Scientist: How does a binder cover exposed aromatic rings while also satisfying the arginines and lysines around them? That is the problem at this largely helical site on cytochrome c oxidase assembly factor 6 from Chlorella.

The target sequence is: MAPGTSSVDTSVLKKAREQCWQARDAFYACVEAAGVTYTVDAPIPAQCSATRAAYTSACKASWVKHFDLLQDKRLRYLQTLRANIAKQTQTGTGSQQGKAAA

The starting minibinder is: NNNSNIIKIIILIILLIIQKYLEQRFMELEDLKEQLEEERKKSGSSAVRRAIAAVERAINIVKPAQNVTSDLEQRVLSLQ

Computed backbone of the complex, before any changes:
């Protein structure tokens, strides 16, 4: 008669979630280091195929889907913000005069 | 000193903490739902079905909350 393993389900599930986070963060760090804009529909950078595989293996598919959508939204916004900062936004007008009095 | 930039950084850190919290709750709720679905297959109990419905309602609160938190990040980053 096999013993029940359900009594430790919460600690096992917590460890699995932490492994999923670590694999996800490794994949997102790889994509950021590759310097490409990640989108949900874009091809995975070739140097990140191993971290992508680890991420999708460690996480449930529904988690991967949800996390990738949130990351895509955040990265698109950060790109827009960087472009706007490059145009203006400091105490001066236009370019990179940067030395506005503090 | 750029006091408004310091305030923006503090707000963004708070929003990051909130997002991490919501993300953990989302993952825990999905795990709980899966466990309850397995239990429903075994017993078919109405109590288990009601528990699944409650978990689904919680997920439907957490996922939009993550989107709102992300929208707030965007608004803070766009302030001059």
């Amino acid at each position: 008669m096999a013993p029940g393993t359900s009594s430790v389900d919460t600690s096992v599930l917590k460890k699995a979630r932490e492994q999923c986070w670590q694999a996800r963060d490794a994949f997102y760090a790889c994509v950021e280091a590759a310097g490409v804009t990640y989108t949900v529909d874009a091809p995975i950078p070739a140097q990140c195929s191993a971290t992508r595989a680890a991420y999708t293996s460690a996480c449930k598919a529904s988690w991967v889907k949800h996390f990738d959508l949130l990351q895509d939204k955040r990265l698109r916004y950060l790109q827009t913000l960087r472009a706007n900062i490059a145009k203006q936004t400091q105490t001066g007008t236009g370019s990179q005069q940067g030395k506005a009095a503090a | 000193n750029n006091n408004s930039n310091i305030i923006k950084i503090i707000i963004l850190i708070i929003l990051l903490i909130i997002q991490k919290y919501l993300e953990q709750r989302f993952m825990e709720l999905e795990d709980l739902k899966e466990q309850l679905e397995e239990e429903r297959k075994k017993s078919g109990s109405s109590a288990v079905r009601r528990a699944i419905a409650a978990v689904e309602r919680a997920i439907n609160i957490v996922k939009p909350a993550q989107n709102v938190t992300s929208d707030l990040e965007q608004r803070v980053l766009s302030l001059q």

Colleague: Every structure and binding outcome here is computed rather than measured. The binder's first helix sets Phe26 and Met27 against the target's aromatic patch around Trp63, with acidic residues reaching the positive charges nearby. Its second helix follows the target from His66 to Tyr77. Each round starts from the working design, the best so far.

Scientist: How do D31G and S78A together alter the interaction?

Colleague: The predicted interaction is diminished. Binder Asp31, in the first helix, pairs with target Arg17 and Lys60 and touches Trp63, while binder Ser78, in the second, has a backbone hydrogen bond with target Tyr77. The variant has no reliable placement. Glycine removes the charge and tends to destabilise helices, a plausible cause, though this round cannot separate the changes.

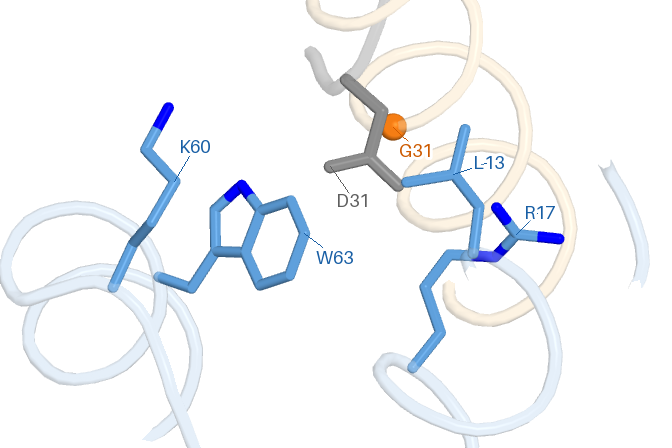
D31G is shown with the old side chain gray, the new one orange, and target Leu13, Arg17, Lys60 and Trp63 blue. These views use one predicted model apiece and draw its polar contacts as dashes; the description keeps to bonds found in a majority of the models.

Scientist: I only want changes that improve binding. Does E30Q qualify?

Colleague: It doesn't; predicted binding goes down. Binder Glu30, in the first helix, hydrogen-bonds to target Ser62 and rests against Trp63. Glutamine is similar in size but neutral, and leaves the pose uncertain, so altered charge or hydrogen bonding may matter for a side chain of this length.

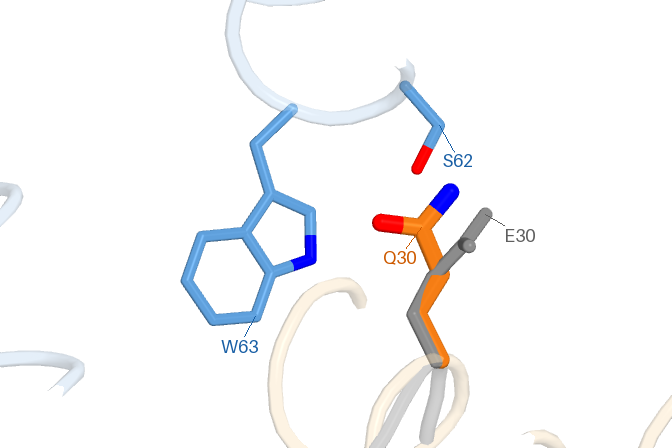
E30Q is overlaid on the earlier pose beside target Ser62 and Trp63.

Scientist: How do M27L and S78A affect the favourability of binding?

Colleague: It is computed to go down. Binder Met27 nestles among target Arg17, Cys20, Trp21, Trp63 and Phe67, and branched leucine may fit there less well than flexible methionine. No dependable pose emerges to show this, and binder Ser78 changes too.

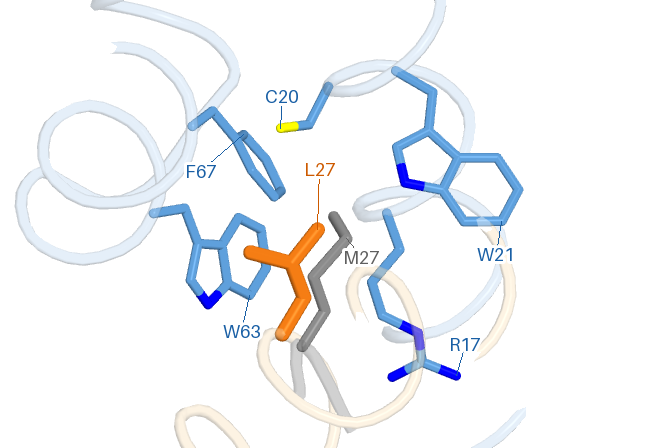
M27L is overlaid on the earlier pose among target Arg17, Cys20, Trp21, Trp63 and Phe67.

Scientist: What does L77F do to the interaction?

Colleague: Nothing notable; the modelled interaction holds. Either side chain on the binder's second helix lies against target Tyr77, so the ring appears to add little. Elsewhere, binder Glu28 stops packing against target Arg17. Leucine stays.

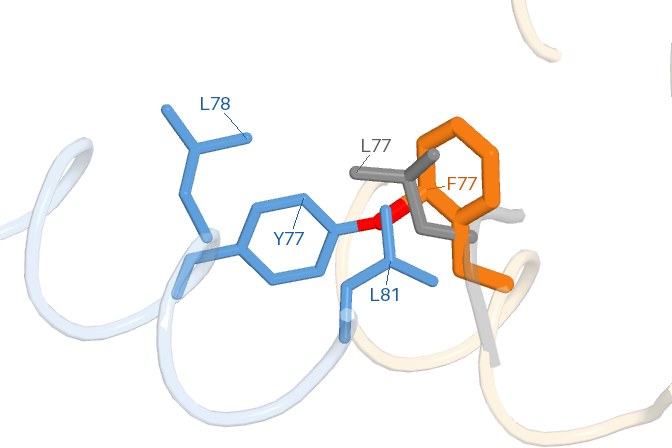
L77F appears beside target Tyr77, Leu78 and Leu81.

Scientist: Is N1F predicted to improve on the working design?

Colleague: No, it is roughly equal. The position lies in a loop at the binder's tip, where neither residue keeps hold of the target.

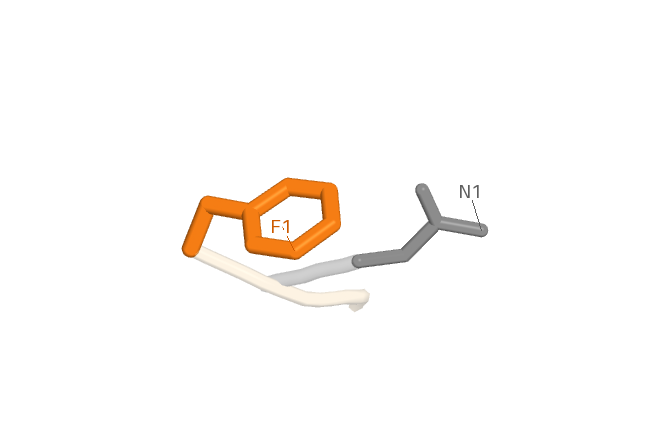
N1F is shown with the old binder overlaid on the new pose and no target residue close enough to draw.

Scientist: Would you rate E34D positive, negative or null for affinity?

Colleague: Positive, by prediction, and it enters the working design. This first-helix position keeps its salt bridge to Lys60, in a target loop, with a side chain one carbon shorter. Binder Glu30 also gains a hydrogen bond to target Trp63. The shorter acid may let this stretch settle more snugly.

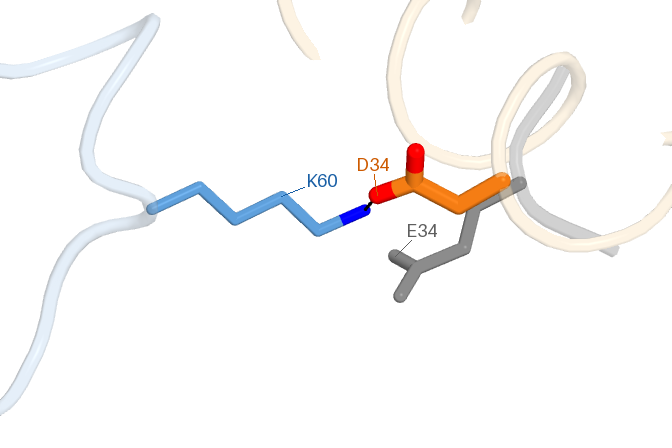
E34D appears beside target Lys60.

Scientist: How do E30Y and D71K alter the interaction?

Colleague: It is greatly diminished in the prediction. Binder Glu30 hydrogen-bonds to target Ser62 and Trp63, and binder Asp71, in the second helix, pairs with target Lys73. The variant cannot be placed with confidence. Tyrosine may crowd the first site, lysine may be repelled at the second, or both.

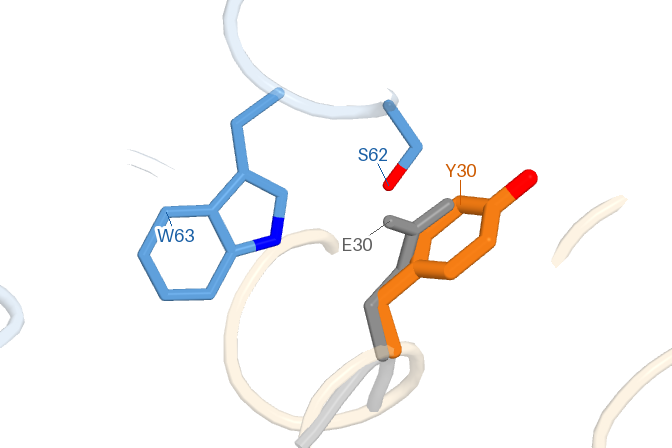
E30Y is overlaid on the earlier pose beside target Ser62 and Trp63.

Scientist: Does S78I qualify as an improvement?

Colleague: It doesn't; expected binding is flat. The backbone hydrogen bond with target Tyr77 gives way to a glancing touch on target Leu81, which suggests that the bond is dispensable.

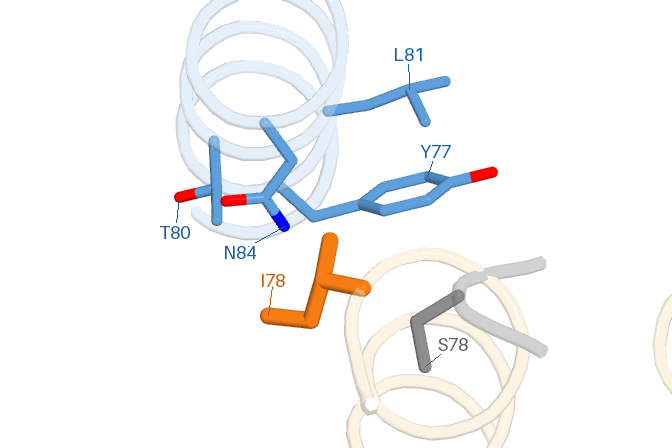
S78I appears near target Tyr77, Thr80, Leu81 and Asn84.

Scientist: What happens to the favourability of binding with E23R and D34Y?

Colleague: It is predicted to fall sharply. In the first helix, binder Glu23 pairs with target Arg24 and touches Phe67, while binder Asp34 pairs with target Lys60. One charge is reversed and the other removed, and no convincing pose remains. Losing both salt bridges is a likely explanation, with each one's share unknown.

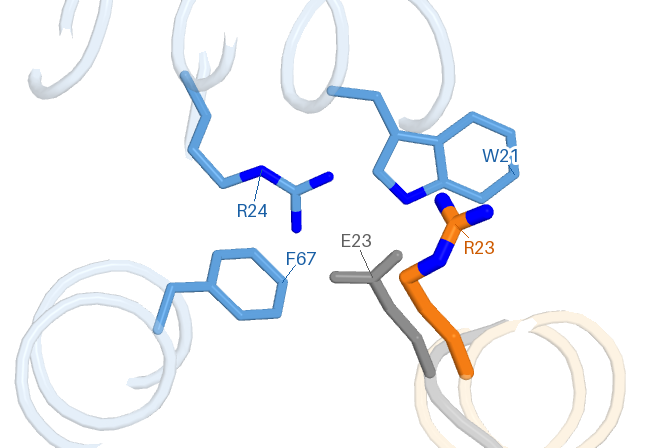
E23R is overlaid on the earlier pose near target Trp21, Arg24 and Phe67.

Scientist: What do E30T and D31E do to the interaction?

Colleague: They tighten the modelled interaction greatly, and both are carried forward. Binder Thr30 keeps the hydrogen bond and packing with target Trp63 but lets go of Ser62. Binder Glu31 keeps the salt bridge to target Arg17, loses that to Lys60, and lies against Leu13, Arg17, Lys60 and Trp63.

Binder Glu23 also gains a hydrogen bond to target Trp21, while binder Gln24 loses its packing there and binder Ser78 its backbone bond. Perhaps a compact residue beside a longer acid fits this surface better, but the credit belongs to the pair.

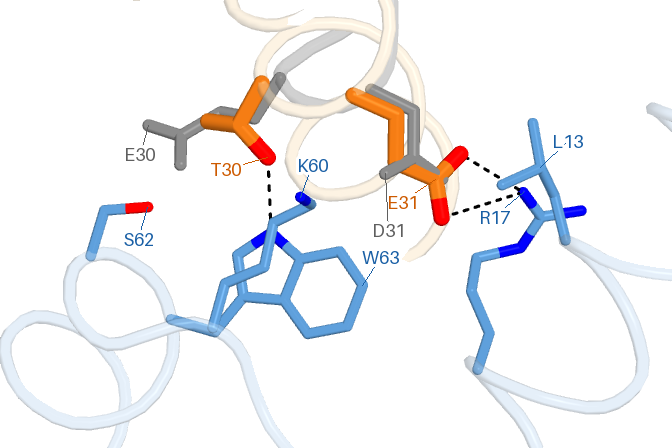
E30T and D31E appear among target Leu13, Arg17, Lys60, Ser62 and Trp63.

Scientist: Are N2H and S78A predicted to be an improvement?

Colleague: No, they come out about level. Binder position 2 is in a loop with no lasting target contact, and position 78 only grazes target Tyr77 as either serine or alanine. That points toward D31G and M27L in the earlier losses, although the working design has since changed.

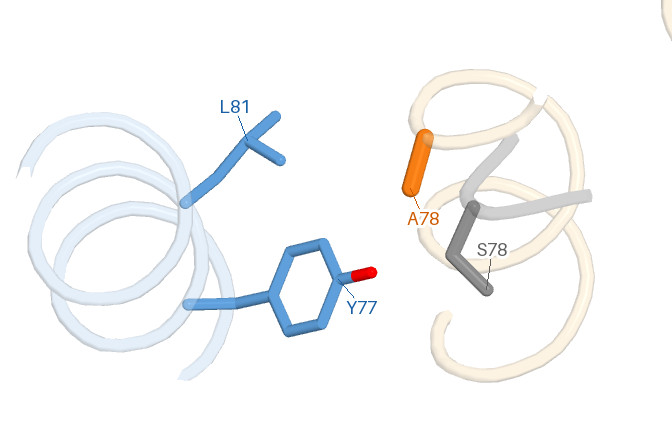
S78A appears near target Tyr77 and Leu81.

Scientist: How would you rate E31K with Q35A for affinity?

Colleague: Strongly negative, by prediction. Binder Lys31 still touches target Leu13 and Trp63, but loses the Arg17 salt bridge and brings positive charge to a positive patch. Nearby in the first helix, Ala35 gives up only a faint touch on target Leu13. Other contacts shift, with binder Phe26 leaving target Phe67. Charge reversal seems the likelier cause, though it is not isolated.

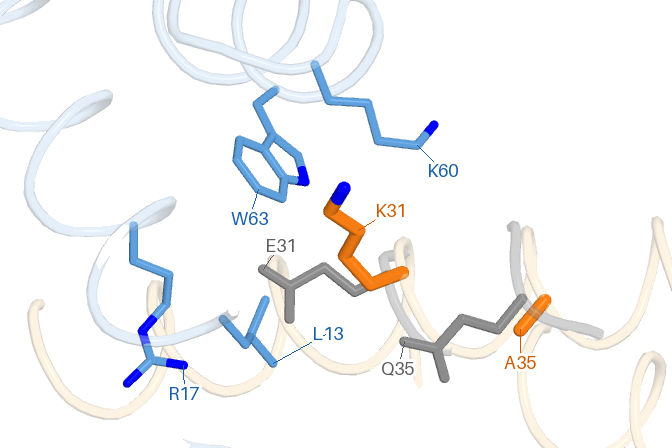
E31K and Q35A appear near target Leu13, Arg17, Lys60 and Trp63.

Scientist: How do S70Q and Q74E alter the interaction?

Colleague: The computed interaction is enhanced, and both second-helix changes join the working design. Binder Ser70 has no stable contact, whereas Gln70 hydrogen-bonds to the backbone of target Leu70 and leans on Lys73. Binder Glu74 stays against target Tyr77 but loses a backbone hydrogen bond. Glutamine's reach may help, as may extra negative charge near a basic surface.

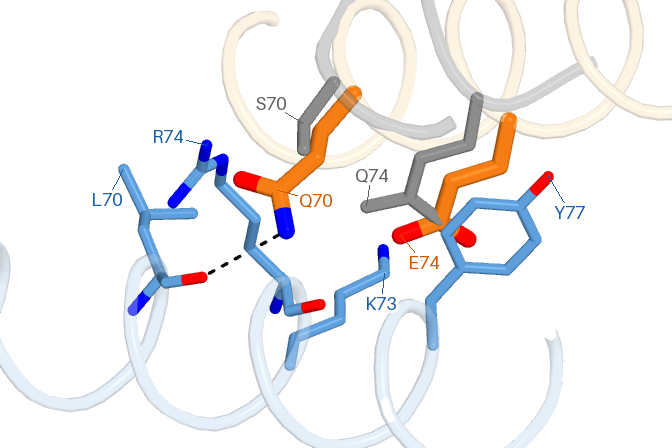
S70Q and Q74E appear beside target Leu70, Lys73, Arg74 and Tyr77.

Scientist: Does K20R with Q66T earn a place?

Colleague: It doesn't; predicted binding drops. In the binder's first helix, Arg20 adds contact with target Trp21 but, like lysine, sits near the positive target Arg24. In the second, Thr66 touches target His66 and Leu70 but lacks glutamine's hydrogen bond to that histidine, which may be the cost. Binder Phe26 also trades target Phe67 for Ser62.

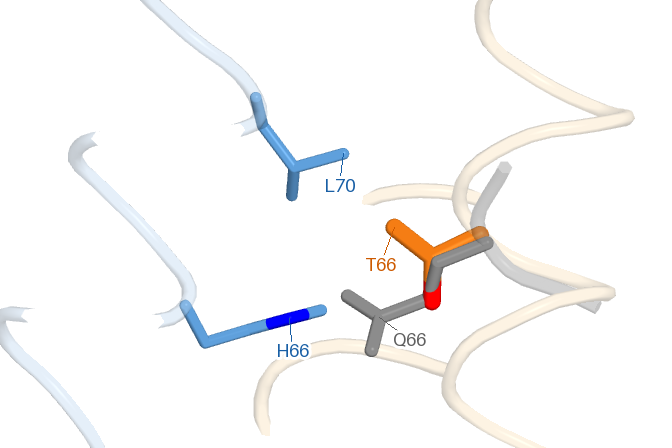
Q66T appears beside target His66 and Leu70.

Scientist: How does F26W affect the favourability of binding?

Colleague: It is essentially unaffected in the prediction, so phenylalanine stays. Tryptophan keeps the contacts with target Trp63, His66 and Phe67 and adds Ser62. However, binder Met27, Thr30 and Gln66 lose packing with target Cys20, Trp63 and Leu70, respectively. The larger ring may gain only what it costs its neighbours.

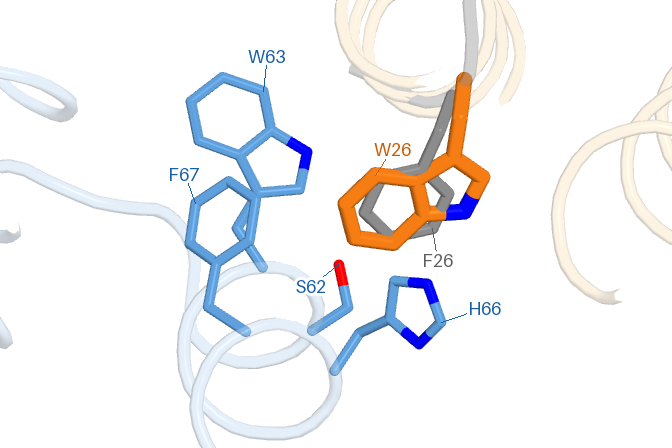
F26W appears among target Ser62, Trp63, His66 and Phe67.

Scientist: What do Q24Y and M27L do to the interaction?

Colleague: They loosen the modelled interaction greatly. In the binder's first helix, Tyr24 rests on target Trp21, which glutamine only brushes. Leu27 keeps most of methionine's partners but misses target Cys20, and binder Phe26 loses target Phe67. Both rounds containing M27L fare poorly, suggesting that methionine's shape matters, though neither tests it alone.

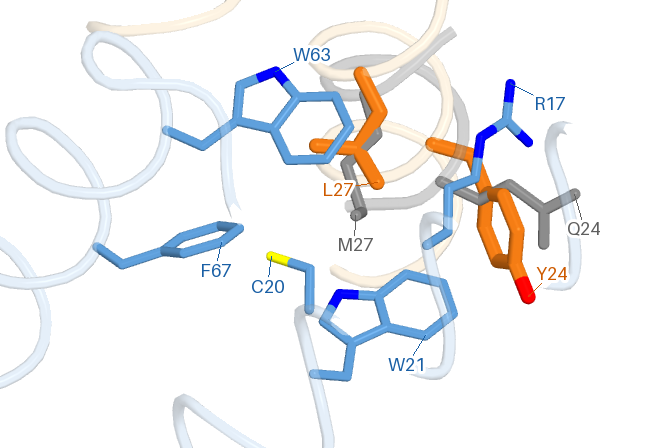
Q24Y and M27L appear among target Arg17, Cys20, Trp21, Trp63 and Phe67.

Scientist: Is K20R with S43G predicted to beat the working design?

Colleague: No, it is roughly equal. Binder Lys20 lies near target Arg24, while Arg20 here makes no persistent contact. Position 43, further along the first helix, makes none before or after. Arginine thus seems tolerated, which points to Q66T in the earlier setback.

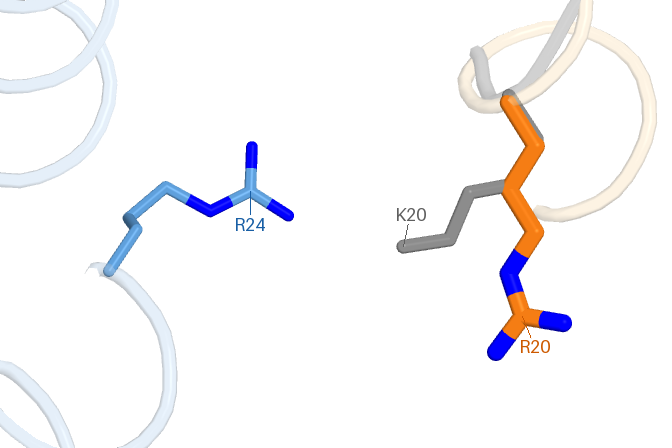
K20R appears near target Arg24.

Scientist: Which design comes out best overall?

Colleague: The one carrying E30T, D31E, E34D, S70Q and Q74E. It is predicted to bind far better than the start, with a confidently modelled interface.

Its sequence is: NNNSNIIKIIILIILLIIQKYLEQRFMELTELKDQLEEERKKSGSSAVRRAIAAVERAINIVKPAQNVTQDLEERVLSLQ

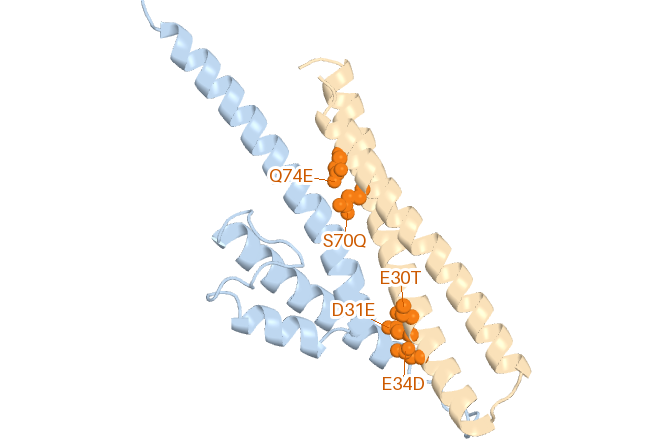
The final complex shows the target pale blue, the binder pale orange, and side chains that differ from the start as orange spheres.

Scientist: So what does this target want from a binder?

Colleague: The predictions favour a hydrophobic centre edged with acids. Binder Phe26 and flexible Met27 cover the aromatic patch, while binder Glu23, Glu31, Asp34 and Asp71 meet target Arg24, Arg17, Lys60 and Lys73, respectively. Length matters as well as charge: the shorter acid is favoured at binder position 34, and the longer at 31 when paired with Thr30, which hydrogen-bonds to target Trp63.

On the binder's second helix, they favour hydrogen-bonding glutamines at 66 and 70, with Glu74 and Leu77 against target Tyr77. They disfavour variants that strip or reverse the salt-bridging charges or put leucine at binder position 27, though that evidence comes from paired changes, and they disfavour glutamine at 30. Extra bulk at binder positions 26, 77 or 78 brings no expected gain, nor do the changes away from the interface.